# Nanobody edits against alpha-ribazole phosphatase

Target, alpha-ribazole phosphatase from Bacteroidota: MEIHLIRHTAVENPENLCYGFAEMPLRENYVEDCKALDLGEEFDLVISSPSERCCLVGDHFKFDYTTDERLREMNFGSWEMKKWSEIPEKEINPWYQDFVNVKVPDGESLLDMEVRVSEFWKELTRRKDVSKVLIVTHGGVIRLIIRQILQFPLENLFHIQIDYGRKVIIRVSEDHVFIKGMNI

Starting nanobody, numbered sequentially rather than by an antibody scheme: QVQLQESGGGLVQAGGSLKLSCTASGLTDDIVSLGWFRQIARKKREFVASINLKSGTTNYLDSVKGRFIISRDDAKNTLYLQMNSLKPEDTAVYYCAARGEFTSWDYILGPFYWGQGTQVTVSS

Modelled complex:
């Protein structure tokens, strides 16, 4: 199985709002951003995050995709759509020091997110009926899938950077898993 | 370059007091807050107290609230932590920290600057 993980194209966020589950619009010129993506291949299966910013990428290429809730970006709960600079220090400072285990108020921790992404990844990689898969998702989800393969500590997740509109290519066989490209 | 230097650590009996100082230099306009963190034994650093540089708003770890007082002397570029009613559980290396503005989840690792730390030991 060859799996292509793509991060949606750039969003319009001039105020540096916190967002994950909340909807954030793509840039006005996102059609041009989509044209630059290397998605001209045929895929046996296309699965998207339900977030509009991911679905718009799938819609642009006219993919026959399904959605999976486990592919959403982190649930930032009560922080959603607040400027990062305006989040109370009493809430954000403990989270900075242990973002793996500390839940965002009314949201999830990175560990909670890792659980749902890991369940998705295990289900996908056990399938034997598909050979080439496209996953349209978010930076946090792609990082967590790389972590499933490389097994580094969750605290180190953000040493990996995946730019908007870039992808990771993974090959999965019965005996081996290879990362064939990163941020390409 | 942001540089932070702590002083004022030491050994104190339970119930006693200490005042930590942190001299800050090279603070840029994107620095949002100054604060104190501590590392107890082989645990992760934990937040202790902070002060927002624009609003002056202070925040405290619940377990130190009412015992510890963060303050700042802008003229000396010095941050203080007055620690009162000290308990053996307060024994740690105390770090002065400066935090830059957070702009994206992608850059969660990037906004902190740290001093070298000062040891505080509270004997029972």
């Amino acid at each position: 199985m060859e799996i292509h993980l793509i991060r949606h194209t750039a969003v319009e966020n001039p105020e540096n709002l916190c967002y994950g589950f909340a909807e954030m619009p793509l840039r006005e010129n996102y059609v041009e951003d989509c044209k630059a993506l290397d998605l001209g291949e045929e895929f046996d299966l296309v699965i998207s995050s339900p977030s509009e910013r991911c679905c718009l990428v799938g819609d642009h290429f006219k993919f026959d995709y399904t959605t999976d809730e486990r592919l959403r970006e982190m649930n930032f709960g009560s922080w959603e759509m607040k400027k990062w600079s305006e989040i109370p220090e009493k809430e954000i400072n403990p989270w900075y020091q242990d973002f793996v285990n500390v839940k965002v108020p009314d949201g999830e921790s990175l560990l909670d997110m890792e659980v749902r992404v890991s369940e998705f990844w295990k289900e996908l990689t056990r399938r034997k009926d598909v050979s080439k898969v496209l996953i349209v998702t978010h930076g946090g989800v792609i990082r967590l899938i790389i972590r499933q393969i490389l097994q580094f500590p969750l605290e180190n997740l953000f040493h990996i950077q995946i730019d908007y509109g870039r992808k990771v290519i993974i090959r999965v066989s019965e005996d081996h898993v290879f990362i064939k490209g990163m941020n390409i | 370059q942001v540089q932070l230097q702590e002083s004022g650590g030491g050994l104190v009996q339970a119930g006693g007091s200490l005042k930590l100082s942190c001299t800050a230099s090279g603070l840029t306009d994107d620095i949002v807050s100054l604060g104190w963190f501590r590392q107890i034994a082989r645990k992760k650093r934990e937040f202790v107290a902070s002060i927002n540089l624009k609003s002056g708003t202070t925040n405290y770890l619940d377990s130190v609230k009412g015992r510890f007082i963060i303050s700042r002397d802008d003229a000396k570029n010095t941050l203080y932590l007055q620690m009162n009613s000290l308990k053996p559980e307060d024994t740690a290396v105390y770090y002065c920290a400066a935090r830059g503005e957070f702009t994206s989840w992608d850059y969660i690792l990037g906004p902190f600057y740290w001093g070298q730390g000062t040891q505080v030991t509270v004997s029972s």

All structures and binding effects here were computed and would need experiments to confirm them.

## Ser33→Glu and Tyr107→Phe

Ser33 in CDR1 grazed the target's Glu89, and Tyr107 in CDR3 grazed its Gln161. Per the model, editing them to Glu and Phe probably impaired recognition, so the starting design remained the current lead. The mutant had no reliable pose. Repulsion between Glu33 and the target's Glu89 was one possible cause.

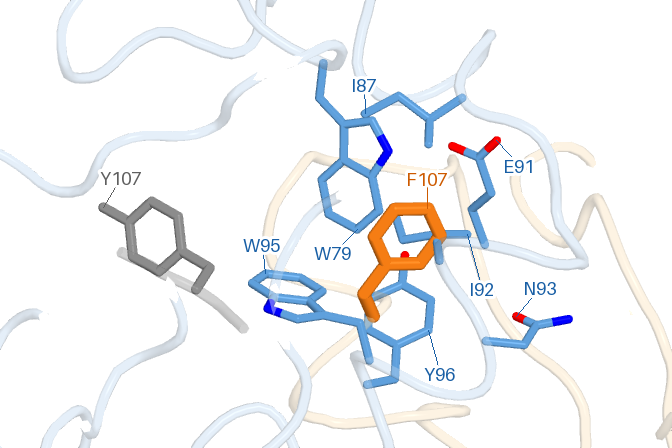
Tyr107→Phe laid onto the earlier pose, old side chain gray and new orange, with target residues including Trp79, Trp95 and Tyr96 in blue. Each close-up shows one of several predicted models, with close polar atoms joined by dashes; only those that persist from model to model count as bonds in the text.

## Leu109→Ile

Leu109 in CDR3 lay against the target's Phe99, Phe158 and His159. The Ile mutant seemed to bind about as strongly as the current lead and was not kept. It lost Phe99 but retained the other contacts, suggesting that this hydrophobic patch tolerated a change in branching.

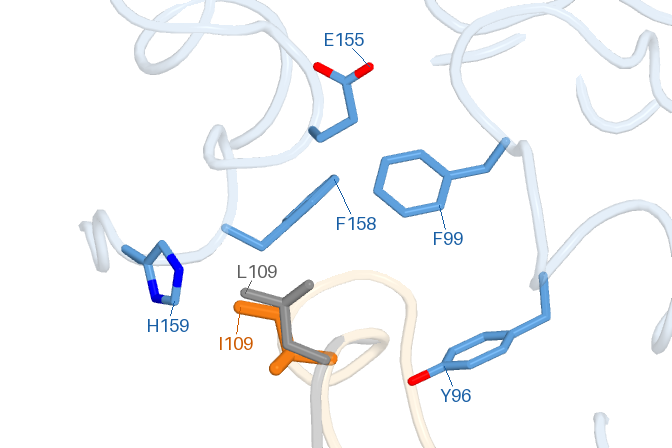
Leu109→Ile near the target's Phe99, Phe158 and His159.

## Trp105→Val and Phe112→Leu

In CDR3, Trp105 filled a pocket lined by the target's Glu73, Met74, Phe76, Trp84, Trp95 and Phe158, while Phe112 met its Tyr96. With Val and Leu adopted, the target was predicted to be held more weakly, and both were dropped. No dependable pose emerged. Valine probably left much of the pocket empty, though either edit could have contributed.

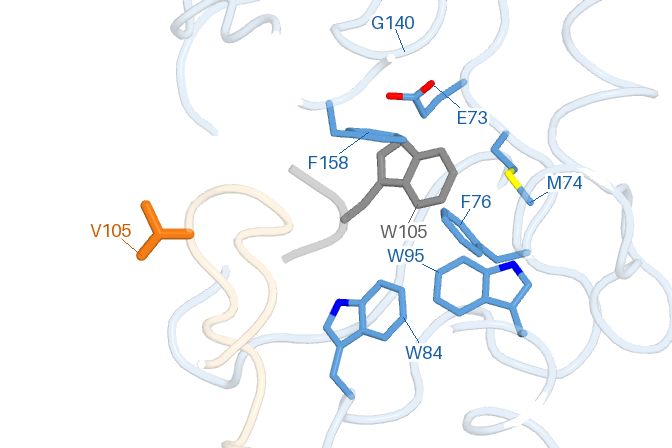
Trp105→Val laid onto the earlier pose, among the target's Met74, Phe76, Trp84, Trp95 and Phe158.

## Pro111→Ala

Pro111 in CDR3 had no consistent target contact. As far as predicted binding went, Ala was beneficial, and this mutant became the current lead. Ala111 rested on the target's Tyr96, and the binder's Ser33 gained a hydrogen bond to the target's Glu89, although the binder's Arg99 lost one to Tyr96. Removing proline's rigid ring may have let the loop settle.

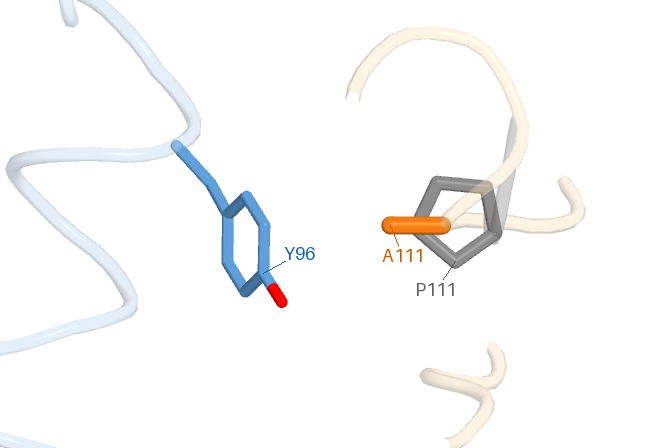
Pro111→Ala beside the target's Tyr96.

## Glu101→Thr and Asp106→Ile

In CDR3, Glu101 hydrogen-bonded to the target's Asn16 and touched its Ser85. Asp106 formed salt bridges with the target's Arg7 and Arg143, plus a backbone hydrogen bond to its Gln161. Relative to the current lead, Thr and Ile at these positions seemed to strongly disfavor complex formation and were discarded. The pose was uncertain. Leaving the arginines without an acidic partner was the likeliest cost.

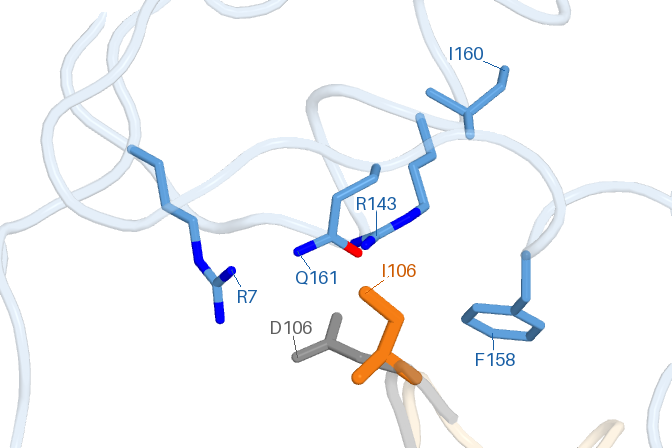
Asp106→Ile near the target's Arg7, Arg143 and Gln161.

## Glu101→Asp and Phe102→Leu

Glu101 contacted the target's Asn16 and Ser85, and neighboring Phe102 leaned on its Trp84 and Tyr96. Shortening them to Asp and Leu was expected to strengthen the complex, making this the current lead. Asp101 hydrogen-bonded to the backbone of Ser85, while Leu102 kept both aromatic partners. The pair perhaps fitted more closely, but neither edit was tested alone.

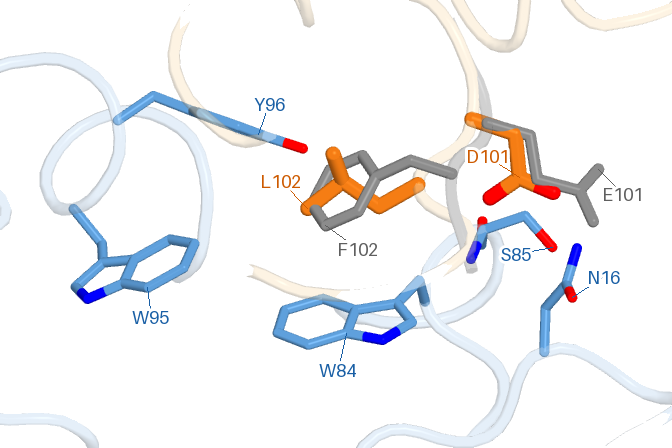
Phe102→Leu and Glu101→Asp near the target's Trp84, Ser85 and Tyr96.

## Ser50→Asn and Leu102→Val

Ser50 in CDR2 brushed the target's Glu89 and Asn93, and Leu102 contacted its Trp84 and Tyr96. Per the model, Asn50 with Val102 probably impaired recognition, and neither was retained. Asn50 hydrogen-bonded to both its neighbors and Val102 kept the aromatic contacts. However, the binder's Val32 and Ser33 lost the target's Ser85 and Glu89, so CDR1 may have been displaced.

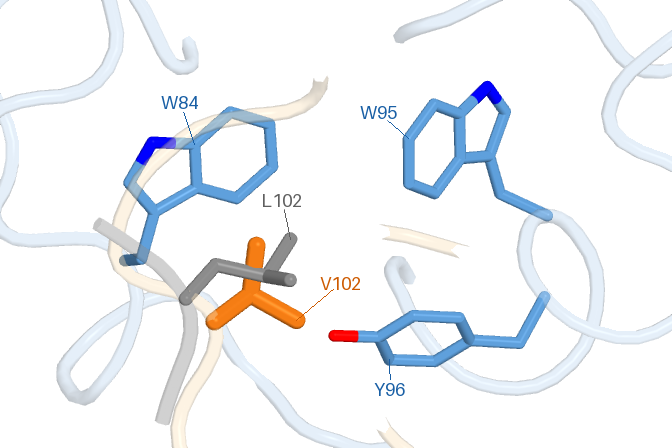
Leu102→Val near the target's Trp84, Trp95 and Tyr96.

## Thr103→Pro

Thr103 in CDR3 rested against the target's Asn16. The Pro mutant seemed to bind about as strongly as the current lead, which stayed in place. Proline only skimmed the target's Asn13 and Asn16, suggesting that threonine's contact had contributed little.

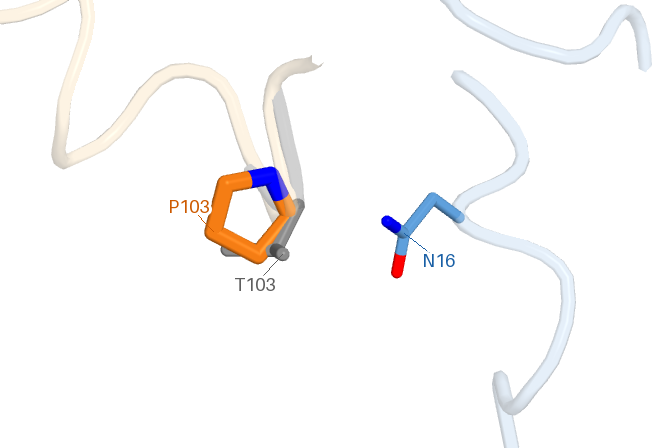
Thr103→Pro beside the target's Asn16.

## Asn59→Tyr and Leu102→Asn

Asn59 in CDR2 lightly touched the target's Glu89 and Lys90, while Leu102 sat against its Trp84 and Tyr96. Adopting Tyr59 and Asn102 was predicted to loosen the hold on the target, so the mutant was set aside. Tyr59 made fuller contact, but Asn102 left the aromatic rings and merely grazed the target's Asn16. A polar amide probably suited that surface poorly.

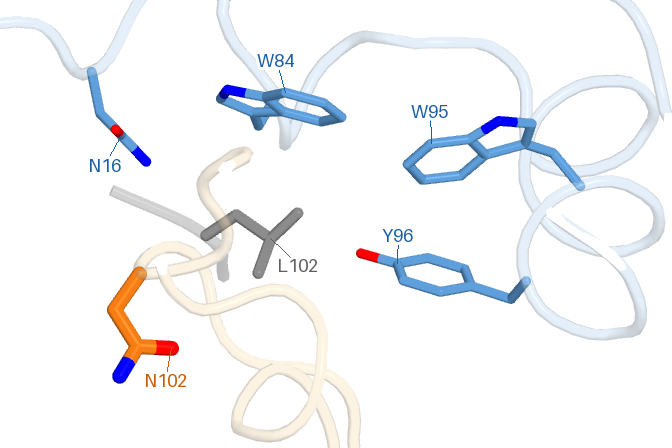
Leu102→Asn near the target's Asn16, Trp84 and Tyr96.

## Thr103→Arg, Trp105→Phe and Ala111→Pro

Thr103 touched the target's Asn16, Trp105 filled its pocket, and Ala111 met its Tyr96. For predicted binding, the edits to Arg, Phe and Pro were highly detrimental and were not kept. Arg103 and Pro111 retained those partners, but Phe105 lost the target's Glu73, Trp84, Leu110 and Met113. The smaller ring probably underfilled the pocket, and restoring proline also reversed an earlier gain.

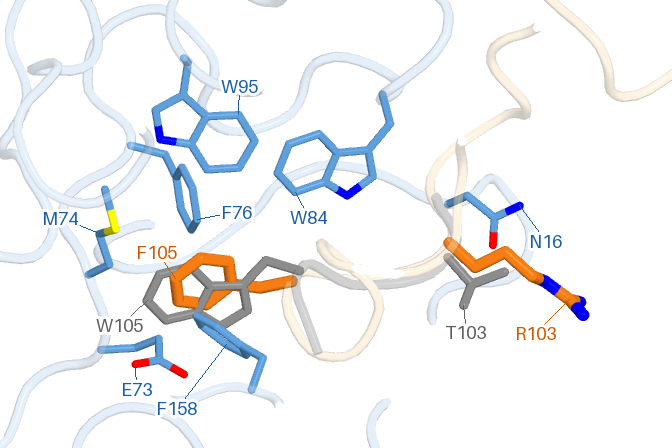
Trp105→Phe and Thr103→Arg with the target's Asn16, Phe76, Trp84 and Trp95.

## Asn52→Arg, Thr57→Glu and Thr103→Pro

In CDR2, Asn52 just reached the target's Glu89 and Thr57 had no lasting contact. Thr103 lay on the target's Asn16. Relative to the current lead, Arg52, Glu57 and Pro103 together seemed to favor complex formation, and all were carried forward. Arg52 formed a salt bridge with Glu89 and hydrogen bonds to the target's backbone at Ser85 and Ile87. This long, positive side chain plausibly explained the gain, since Glu57 made no regular contact and Pro103 alone had been neutral.

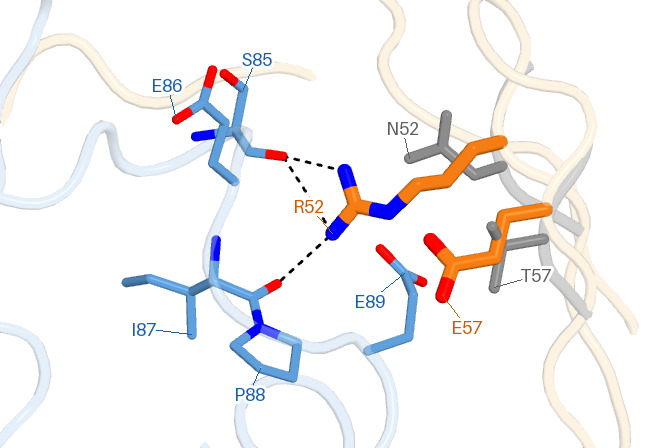
Asn52→Arg and Thr57→Glu with the target's Ser85, Ile87 and Glu89.

## Leu102→Val and Ala111→Gln

Leu102 and Ala111 both touched the target's Tyr96, and Leu102 also met its Trp84. Editing them to Val and Gln was expected to weaken the complex greatly, so the current lead stood. Val102 kept its partners and added a backbone hydrogen bond to the target's Asn16, but Gln111 scarcely reached Tyr96. The longer, polar side chain may have fitted badly, although Val102 could have shared the cost.

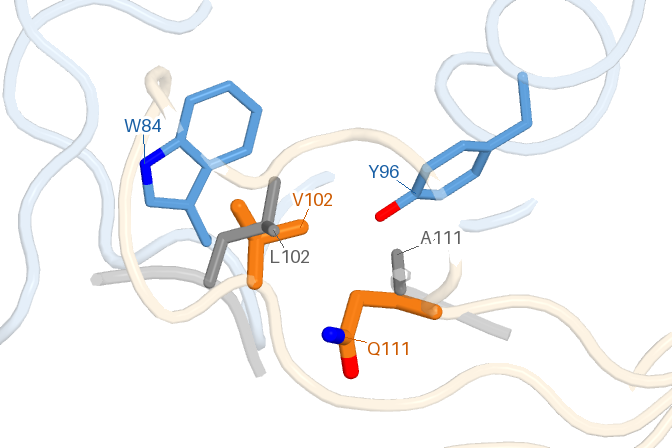
Leu102→Val and Ala111→Gln near the target's Trp84 and Tyr96.

## Arg52→Ile, Leu102→Phe and Leu109→Tyr

Arg52 engaged the target's Ser85, Ile87 and Glu89, Leu102 its Trp84 and Tyr96, and Leu109 its Phe99, Phe158 and His159. Per the model, Ile52, Phe102 and Tyr109 together probably left recognition intact, and they were not adopted. Ile52 lost arginine's polar bonds, Phe102 kept its partners, and Tyr109 added hydrogen bonds to the target's backbone from Glu155 to Phe158. Gains and losses may have cancelled.

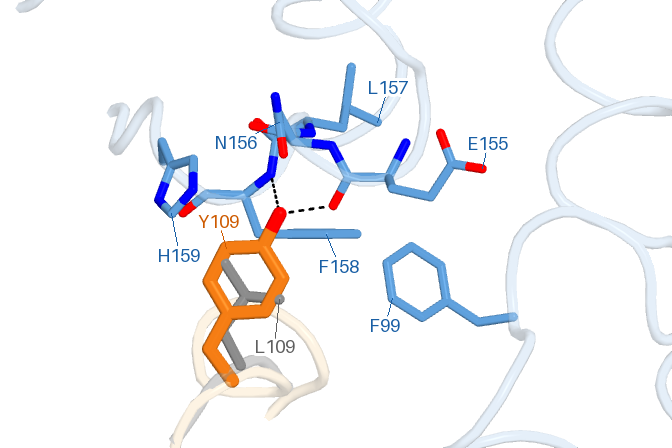
Leu109→Tyr near the target's Phe99 and Glu155 through His159.

## Gly100→Arg and Gly110→Ser

In CDR3, Gly100 grazed the target's Tyr96 and Gly110 had no persistent contact. The mutant with Arg100 and Ser110 seemed to bind far more strongly and became the current lead. Neither new residue steadily touched the target, so direct contacts did not explain the gain. Replacing flexible glycines may have stiffened the loop. Elsewhere, framework Lys44 and Asp62 gained salt bridges to the target's Glu155 and Lys90, while the binder's Asp101 and Leu102 lost contacts.

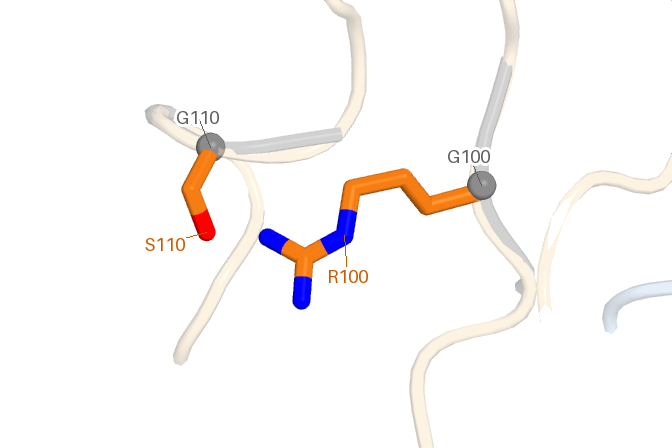
Gly100→Arg and Gly110→Ser, with no target residue close enough to draw.

## Val32→Glu, Leu102→Ala and Pro103→Asp

Val32 in CDR1 met the target's Ser85, while Leu102 and Pro103 now only brushed residues including its Asn16 and Trp84. With Glu32, Ala102 and Asp103, the predicted hold was much weaker, and the edits were dropped. Glu32 kept Ser85, Ala102 made a backbone hydrogen bond to Asn16, and Asp103 stayed marginal. Framework contacts with the target's Asn93, Pro94 and Asp98 disappeared. Extra negative charge near an acidic surface may have shifted the binder.

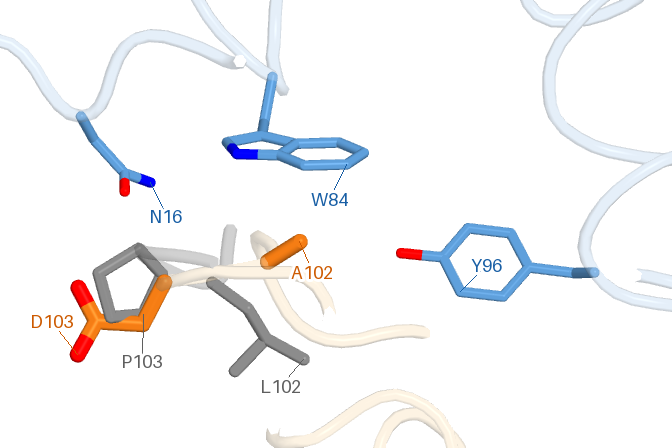
Pro103→Asp and Leu102→Ala near the target's Asn16, Trp84 and Tyr96.

## Ala111→Tyr and Phe112→Met

Ala111 and Phe112 both rested on the target's Tyr96. As far as modelled binding went, Tyr111 with Met112 was strongly detrimental, leaving the current lead unchanged. Both still touched Tyr96, and Tyr111 also reached the target's Ile92, but framework Lys44 and Phe47 lost its Glu155 and Pro94. Added bulk at 111 or the missing ring at 112 may have disturbed the fit.

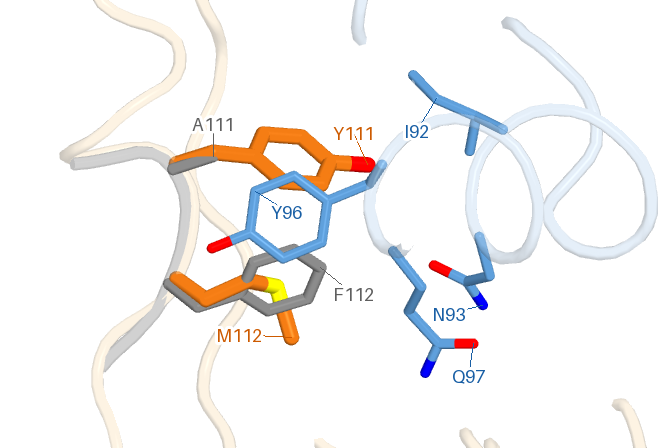
Ala111→Tyr and Phe112→Met near the target's Ile92 and Tyr96.

## Ser104→Leu and Phe112→Ile

Ser104 in CDR3 skimmed the target's Trp84, and Phe112 lay on its Tyr96. Relative to the current lead, Leu104 with Ile112 seemed to greatly disfavor complex formation and was discarded. Leu104 contacted the target's Trp84 and Trp95, and Ile112 kept Tyr96, yet the binder's Ser33, Phe37 and Lys44 lost contacts. Added hydrophobic contact apparently failed to offset a poorer fit elsewhere.

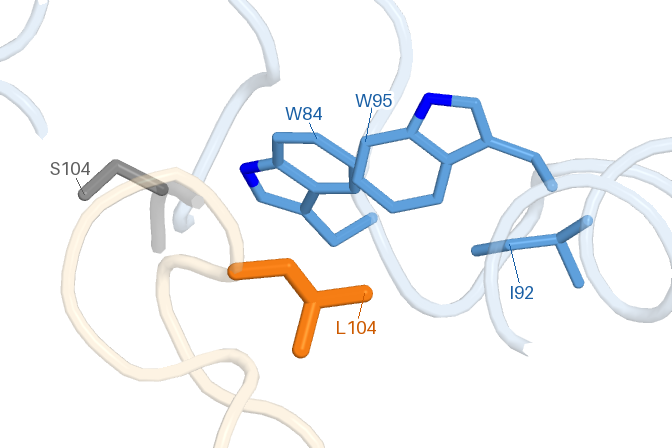
Ser104→Leu, with the old binder laid onto the new pose, near the target's Trp84, Ile92 and Trp95.

## The resulting design

The best design carried Asn52→Arg, Thr57→Glu, Gly100→Arg, Glu101→Asp, Phe102→Leu, Thr103→Pro, Gly110→Ser and Pro111→Ala. It was predicted to bind far better than the start, with a confidently modelled interface.

Final sequence: QVQLQESGGGLVQAGGSLKLSCTASGLTDDIVSLGWFRQIARKKREFVASIRLKSGETNYLDSVKGRFIISRDDAKNTLYLQMNSLKPEDTAVYYCAARRDLPSWDYILSAFYWGQGTQVTVSS

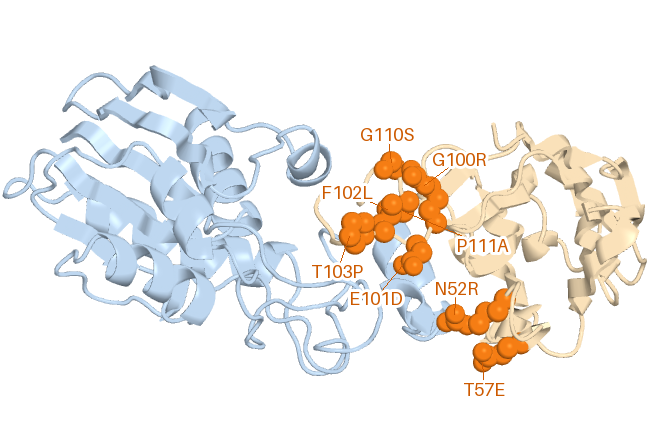
The final complex, target pale blue and binder pale orange, with side chains changed from the start as orange spheres.

## What the predictions favored

The predictions favored a CDR3 with a large aromatic, Trp105, in the target's pocket and an acid, Asp106, against its Arg7 and Arg143. Hydrophobic Ile108 and Leu109 covered the target's Phe99 and Phe158, with some latitude at 109. Small Ala111 and aromatic Phe112 suited the target's Tyr96, and leucine or phenylalanine served at 102. Replacing the glycines at 100 and 110 together helped greatly without steady direct contact.

Around the target's Glu89, the favored binder residues were positive or hydrogen-bonding: Ser33, Ser50, Arg52 and Arg99. Framework Phe37 and Phe47 covered the target's Asn93, while Lys44 and Asp62 supplied salt bridges.

The changes to avoid were shrinking Trp105, removing the charge at 106, adding acids at 32 or 33, placing small or polar residues at 102, enlarging 104 or 111, and replacing Phe112. These warnings came mostly from combined edits, so the cost of each alone remained uncertain.